# Side-chain changes in a minibinder against LYR motif-containing protein 2

The target is vertebrate LYR motif-containing protein 2, modelled with this sequence: MAANGRTLTAAALTLRQFLHRQKVLTLYRKILRAIYQMPNEADQLYLKKWARQEFKQNKNATDPDTVRMMLTHGNLQLQELEKMLRLAK

Its site is mostly helical, with aliphatic and aromatic side chains interspersed with polar and charged ones.

The starting design is a 64-residue minibinder: MSKETKEEKKEILKKLMKVGSPESKATLKEFQKKDPDLKIASLFYILIVAINMLKEEEKEKENQ

This is the structural model for those sequences.
């Protein structure tokens, strides 16, 4: 009986980690899309390289609180960046 | 991760703390505390740098 409780808890943690990783992937893709819209080519190239490198190195490695904080603050900053990109056109 | 990359991130953070809004500075301090190795927080840093690049470009246009 106790082993079953531990097994279910481990499976729930794995599912939470998977769902958090999918949300981070979604944010990363949106960030890349926004970067591709930047008007200065040197800035675009710099940010694309940085974003790809960081995601490659860190895609599996972050505790749930940090991921939650990144998703919350990252999405807010992404909305601001997207707004600025629309206005700069 | 290379040592150069880690030093580069420290320099970027130092610049962001100078020019960021009060809200961005508070968020950066939280990330420093919870993600000191900058594993996922770098995506937030990238967004703030991108916003700052656009703001600086707007200033340059006004000065011309």
């Amino acid at each position: 009986m106790a082993a079953n409780g531990r097994t279910l808890t481990a499976a729930a943690l794995t599912l939470r980690q998977f769902l958090h990783r999918q949300k981070v992937l979604t944010l990363y893709r949106k960030i890349l899309r926004a970067i591709y819209q930047m008007p200065n080519e040197a800035d675009q190239l710099y940010l694309k390289k940085w974003a790809r490198q960081e995601f490659k190195q860190n895609k599996n490695a972050t505790d749930p609180d940090t991921v939650r904080m990144m998703l919350t603050h990252g999405n807010l900053q992404l909305q601001e960046l997207e707004k600025m990109l629309r206005l700069a056109k | 991760m290379s040592k150069e990359t880690k030093e580069e991130k420290k320099e970027i953070l130092k610049k962001l703390m100078k020019v960021g809004s009060p809200e961005s500075k508070a968020t950066l301090k939280e990330f420093q505390k919870k993600d000191p190795d900058l594993k996922i927080a770098s995506l937030f840093y990238i967004l703030i740098v991108a916003i700052n690049m656009l703001k600086e470009e707007e200033k340059e246009k006004e000065n011309q």

The binder's third helix supplies most of the interface, lying against target residues that include I31, M38, W50, M70, L81 and M84. Its first helix reaches target W50 and E54, and its second meets target M69, M70 and H73.

All structures and binding outcomes here are predictions, with no experimental measurements behind them. Each variant is made from, and compared with, the baseline, meaning the best design so far.

## D35R

Binder D35, in the loop before the third helix, rests against target T66. Arginine here brings a large predicted loss in affinity, and the baseline stays. The new side chain cannot be placed reliably, so its contacts offer no explanation.

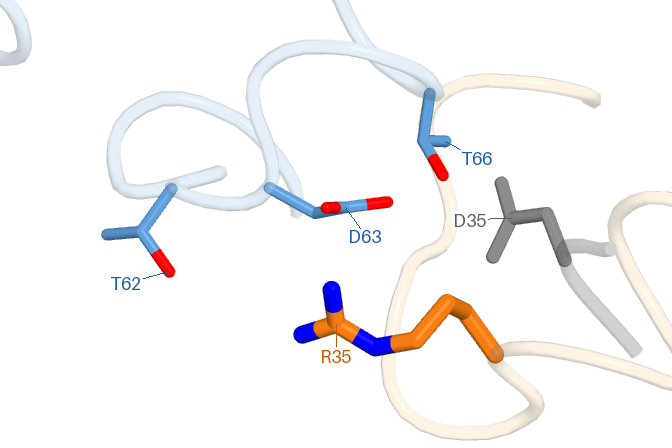
Binder change D35R near target T62, D63 and T66, with the old side chain gray, the new one orange and target residues blue. In every panel, a dashed line is a polar contact in that particular model; only those that persist from model to model count as bonds in the text.

## E4P+F44Y

Binder E4 has no steady target contact, while F44, on the third helix, meets target M70, H73 and Q77. Carrying both changes, the binder is predicted to bind better and becomes the baseline. P4 grazes target W50, and Y44 keeps target H73 and Q77 but leaves M70. Tyrosine may suit these polar neighbours and proline may steady the N-terminal loop, but neither effect is isolated.

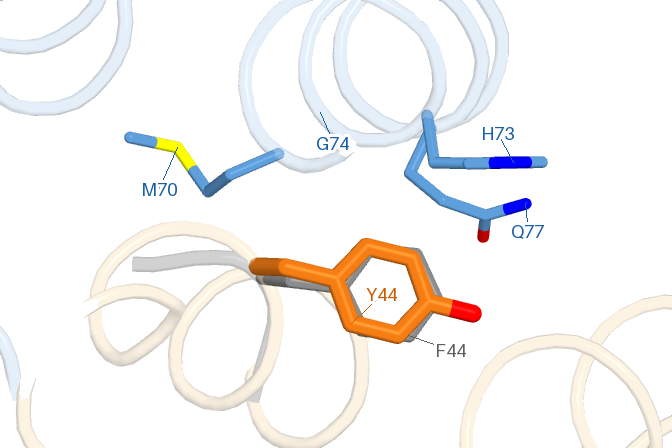
Binder change F44Y with target M70, H73, G74 and Q77.

## Y45M

Binder Y45, on the third helix, lies against target W50. With methionine, predicted binding improves, and the change is carried forward. M45 touches the same tryptophan, so no new partner explains the gain; a flexible chain may simply fit the indole ring better.

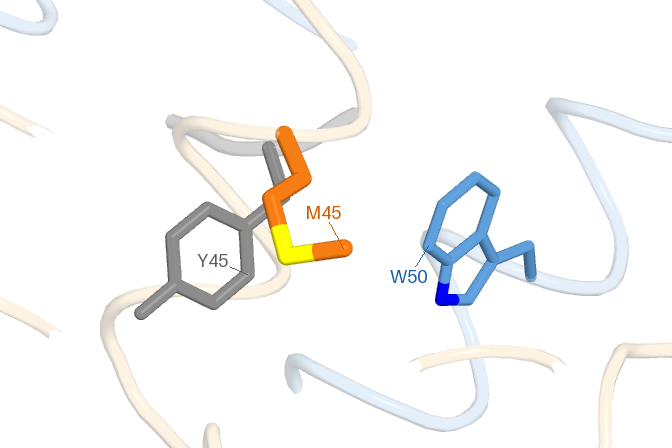
Binder change Y45M beside target W50.

## T27E+I51V

Binder T27, on the second helix, touches target H73, and I51, on the third, meets target Q77, E80, L81 and M84. The pair is expected to make a far poorer binder and is dropped. E27 hydrogen-bonds to target H73, while V51 keeps only target L81 and M84. Desolvating the glutamate may cost more than its bond returns, though the changes are not separated.

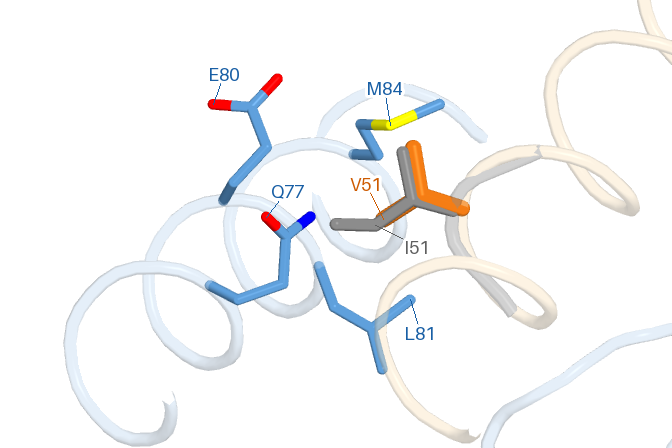
Binder change I51V with target Q77, E80, L81 and M84.

## K9T+L43F

Binder K9, on the first helix, touches target W50 and forms a salt bridge with target E54; L43, on the third, contacts target M70. The computed call is worse, so the baseline holds. T9 only skims the lysine's partners, while F43 reaches target Y28, E54, F55 and M70. The lost salt bridge, the bulkier ring or both could be responsible.

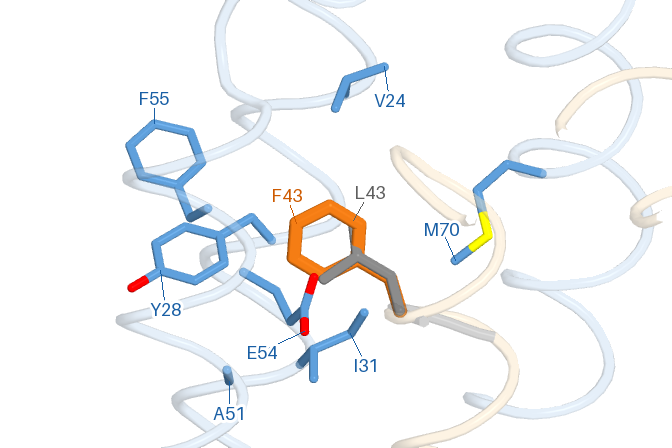
Binder change L43F among target V24, Y28, I31, A51, E54, F55 and M70.

## K34R

Binder K34, at the end of the second helix, leans on target M69. Arginine gives essentially no change in predicted affinity and is not kept. R34 trades that contact for a salt bridge with target D65, perhaps an exchange of similar worth.

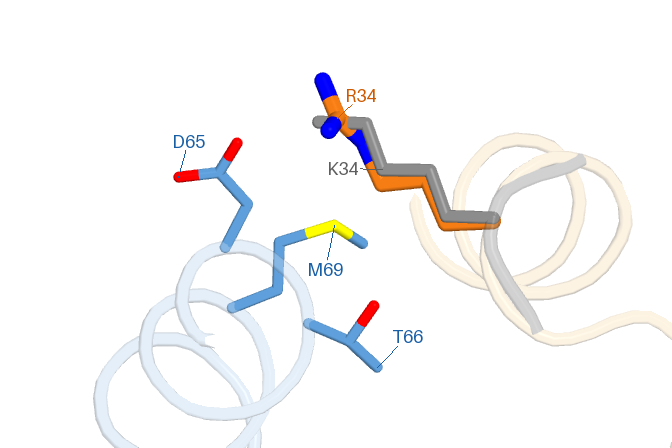
Binder change K34R with target D65, T66 and M69.

## I12K

Binder I12, on the first helix, sits against target W50. With lysine, modelled binding is impaired, and isoleucine stays. K12 still touches the tryptophan and hydrogen-bonds to target Y46, but binder P4 loses target Y46 and binder K9 loses target W50. A charged group may disturb the packing around these aromatic rings.

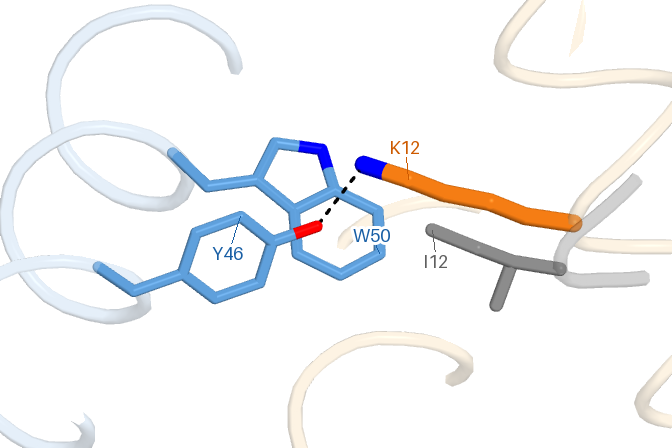
Binder change I12K beside target Y46 and W50.

## K3V

Binder K3, in the N-terminal loop, contacts target K49 and Q53. For the valine variant, binding is predicted to improve, making it the new baseline. V3 retains those partners and adds target W50. The likely benefits are more nonpolar cover for the tryptophan and removal of a positive charge beside target K49.

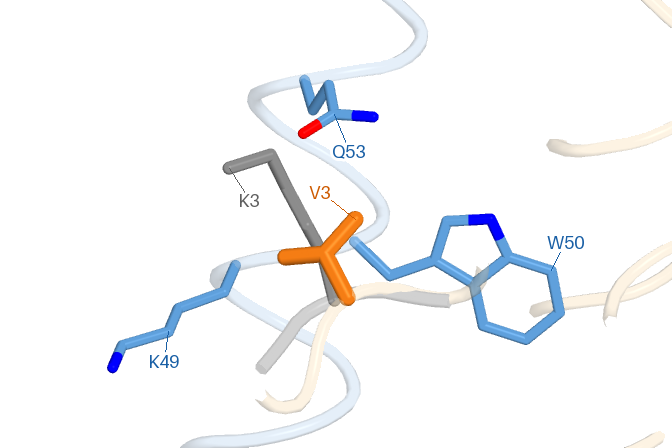
Binder change K3V with target K49, W50 and Q53.

## L47Y

Binder L47, midway along the interface of the third helix, nestles among target I31, G74, Q77 and L78. Tyrosine is expected to give a much poorer binder and is set aside. Y47 reaches target A34 and hydrogen-bonds to the backbone of target G74, but loses target Q77. The ring is probably too large for a space that leucine fills comfortably.

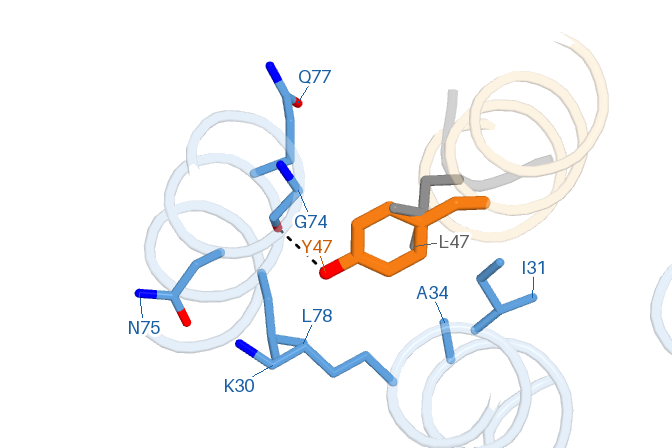
Binder change L47Y among target K30, I31, A34, G74, N75, Q77 and L78.

## K9R+F31Y

Binder K9 engages target W50 and E54, and F31, on the second helix, covers target T66, M69 and M70. The prediction is far worse, leaving the baseline in place. R9 keeps the salt bridge but leaves the tryptophan; Y31 hydrogen-bonds to the backbone of target M69 and leaves target T66. Binder D35, Y44 and V49 also shed contacts, suggesting a wider disturbance that either change could cause.

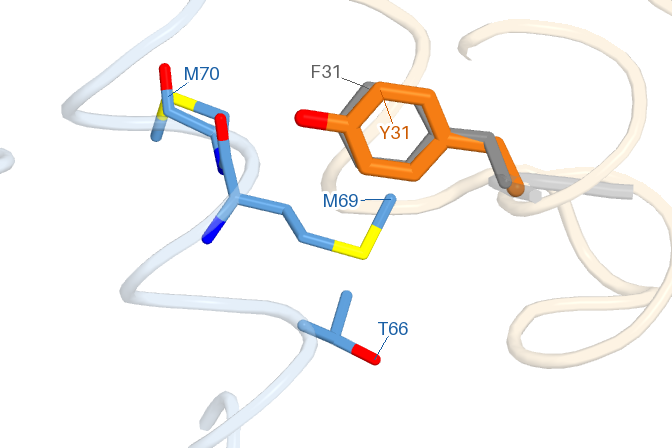
Binder change F31Y with target T66, M69 and M70.

## S24Q+L54V

Binder S24, on the second helix, has no consistent partner, while L54, on the third, meets target M38, P39, M84 and L85. The variant shows a computed gain in affinity, and both changes join the baseline. Q24 hydrogen-bonds to target Q77, V54 gives up only target P39, and binder E58 now reaches target A88. The new bond, an easier fit for the helix or both may account for the gain.

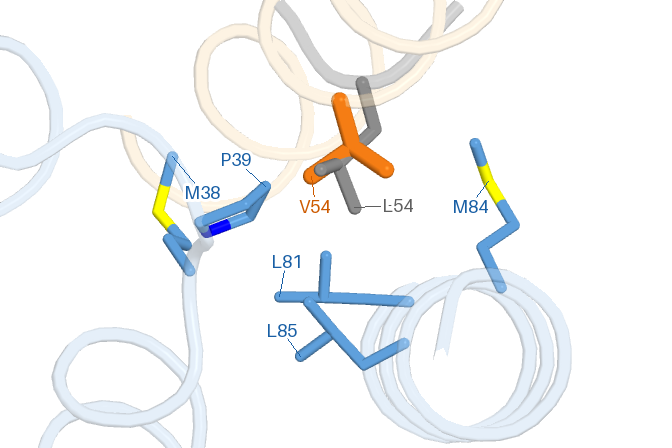
Binder change L54V with target M38, P39, L81, M84 and L85.

## K55I

Binder K55, late in the third helix, touches target M84. Carrying isoleucine, the binder is about unchanged in predicted binding, so lysine remains. I55 meets the same methionine, which suggests that either side chain offers enough hydrocarbon surface.

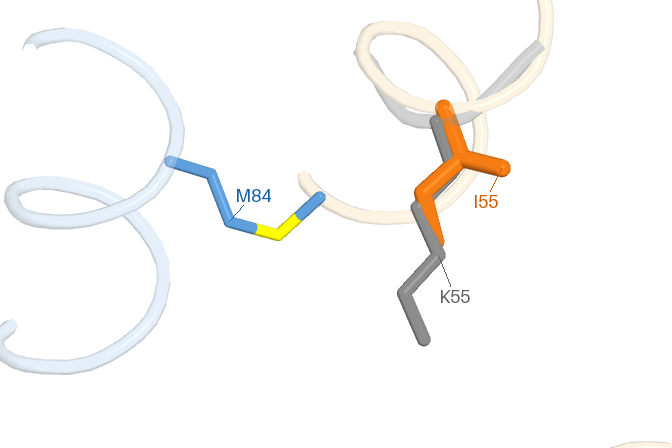
Binder change K55I beside target M84.

## P4Y+L43W

Binder P4 now rests on target Y46 and W50, and L43 on target M70. For this variant, modelled binding deteriorates sharply, and neither change is kept. Y4 lies along target K49, W50 and Q53, while binder V3 loses target K49. W43 extends to target Y28 and F55 as well as M70. As with phenylalanine, bulk at position 43 may crowd the interface, but the loop change could also contribute.

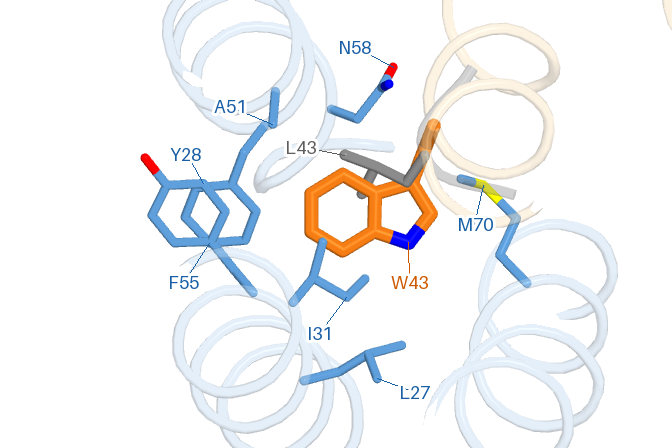
Binder change L43W among target L27, Y28, I31, A51, F55, N58 and M70.

## I46L

Binder I46, on the third helix, contacts target W50 and A51. Leucine is predicted to make a poorer binder, and the baseline stands. L46 adds target L47, and binder S42 gains hydrogen bonds, yet binder K9, E30 and F31 lose target W50, M69 and T66, respectively. The different branching may shift how the helices sit.

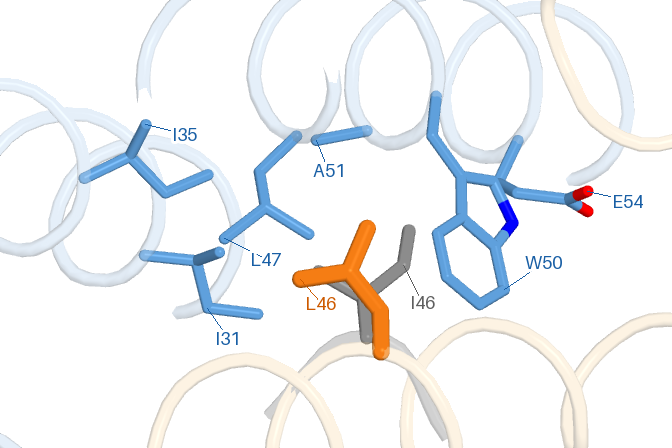
Binder change I46L with target I31, I35, L47, W50, A51 and E54.

## I51V+V54L

Binder I51 meets target Q77, E80, L81 and M84, and V54, a turn further on, meets target M38, M84 and L85. The computed verdict is worse, so the pair is dropped. V51 loses target Q77 and L54 regains target P39. Binder Q24 no longer lies against target Q77, nor binder E58 against target A88. Leucine may seat this end of the helix less well, though it is not changed alone.

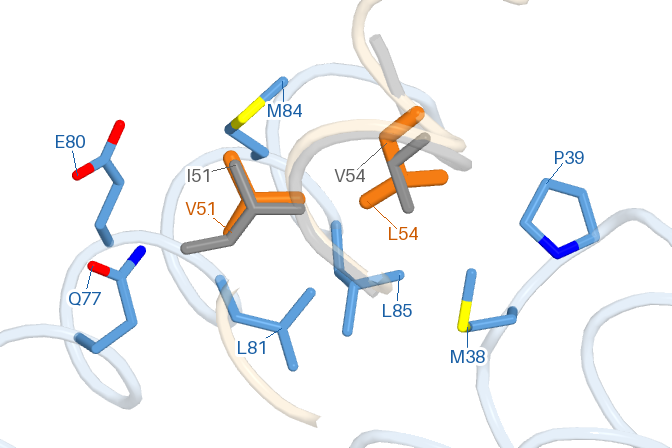
Binder changes V54L and I51V with target M38, P39, Q77, E80, L81, M84 and L85.

## S2Q

Binder S2, near the N-terminus, only brushes target Y46. Glutamine leaves predicted affinity about the same and is not adopted. Q2 makes equally faint contact, so this position probably contributes little.

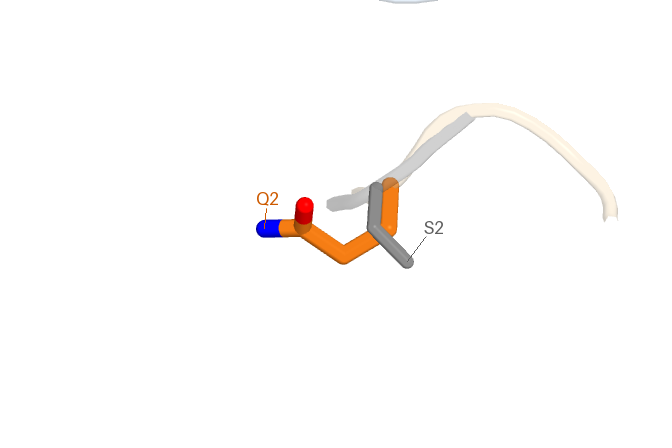
Binder change S2Q, with no target residue close enough to be drawn.

## K39H+M53H

On the third helix, binder K39 makes a backbone hydrogen bond with target N58, and M53 lies among target M38, D43, Y46 and L47. With both histidines, predicted binding is impaired, and the baseline is retained. H39 hydrogen-bonds to target E54 and Q57, while H53 bonds to target D43 but abandons methionine's other partners. The new polar contacts may not repay the lost hydrophobic packing.

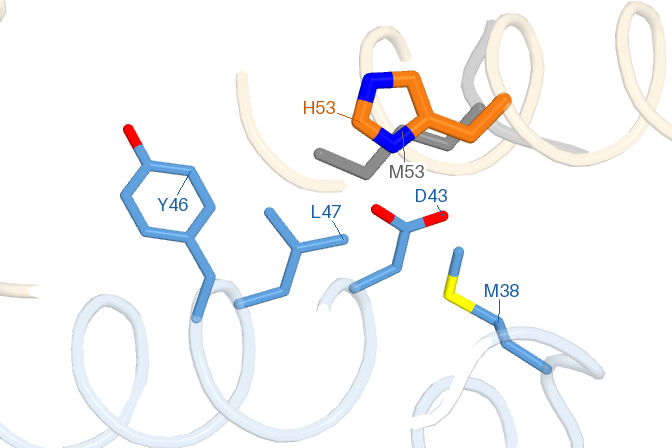
Binder change M53H with target M38, D43, Y46 and L47.

## M1V+I51V

Binder M1 grazes target K49, and I51 contacts target Q77, E80, L81 and M84. Binding is predicted to persist roughly unchanged, and the baseline stays. V1 has no stable partner, and V51 loses only target Q77. Valine thus seems tolerable at position 51, which points toward T27E and V54L in the earlier losses without proving it.

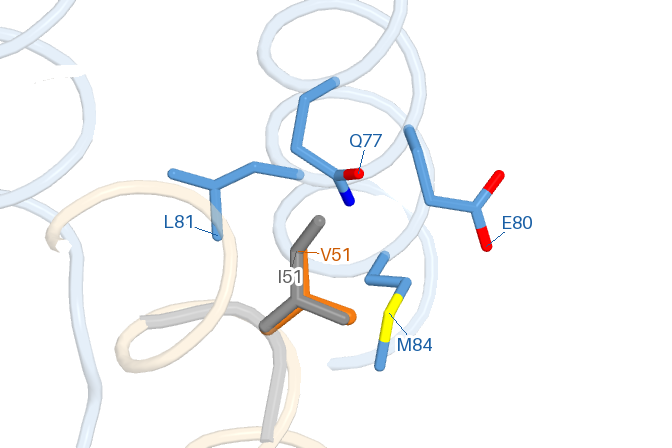
Binder change I51V beside target Q77, E80, L81 and M84.

## K3V+E4P+S24Q+F44Y+Y45M+L54V

The best design overall is the baseline reached with S24Q+L54V. It is predicted to bind far better than the start, and its interface is modelled with confidence.

Its sequence is: MSVPTKEEKKEILKKLMKVGSPEQKATLKEFQKKDPDLKIASLYMILIVAINMVKEEEKEKENQ

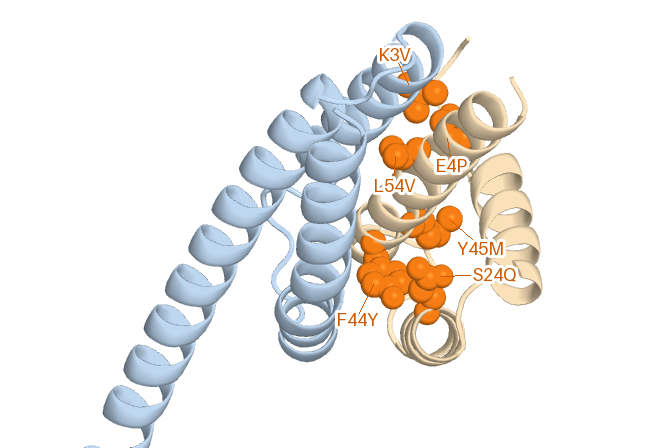
The whole final complex, with the target pale blue, the binder pale orange and side chains that differ from the start as orange spheres.

## What this target wants from a binder

The predictions favor a third helix with closely fitted, nonaromatic hydrophobic side chains at its core: binder L43, I46, L47, I51, M53 and V54. Shape appears to matter, since tyrosine at 47 and even leucine at 46 each lower predicted binding. Aromatic rings at 43 and histidine at 53 also look best avoided, though that evidence comes from paired changes.

Around target W50, the predictions favor nonpolar cover from binder V3, I12 and M45, each supported by a single change. Binder P4 joins this cluster, as does K9, which also pairs with target E54. Near target H73 and Q77, the favored design uses neutral side chains with polar groups, binder Y44 and Q24, though neither is tested alone. It also keeps binder T27, F31 and D35 along the target helix from T66 to H73, where arginine at binder position 35 is strongly disfavored.

Binder positions 1, 2, 34 and 55 tolerate the substitutions tried. An added hydrogen bond is not reason enough for a change, because several poorer variants gain one. The predictions favor preserving hydrophobic fit, avoiding extra bulk in the core and adding polar contacts only where that fit survives.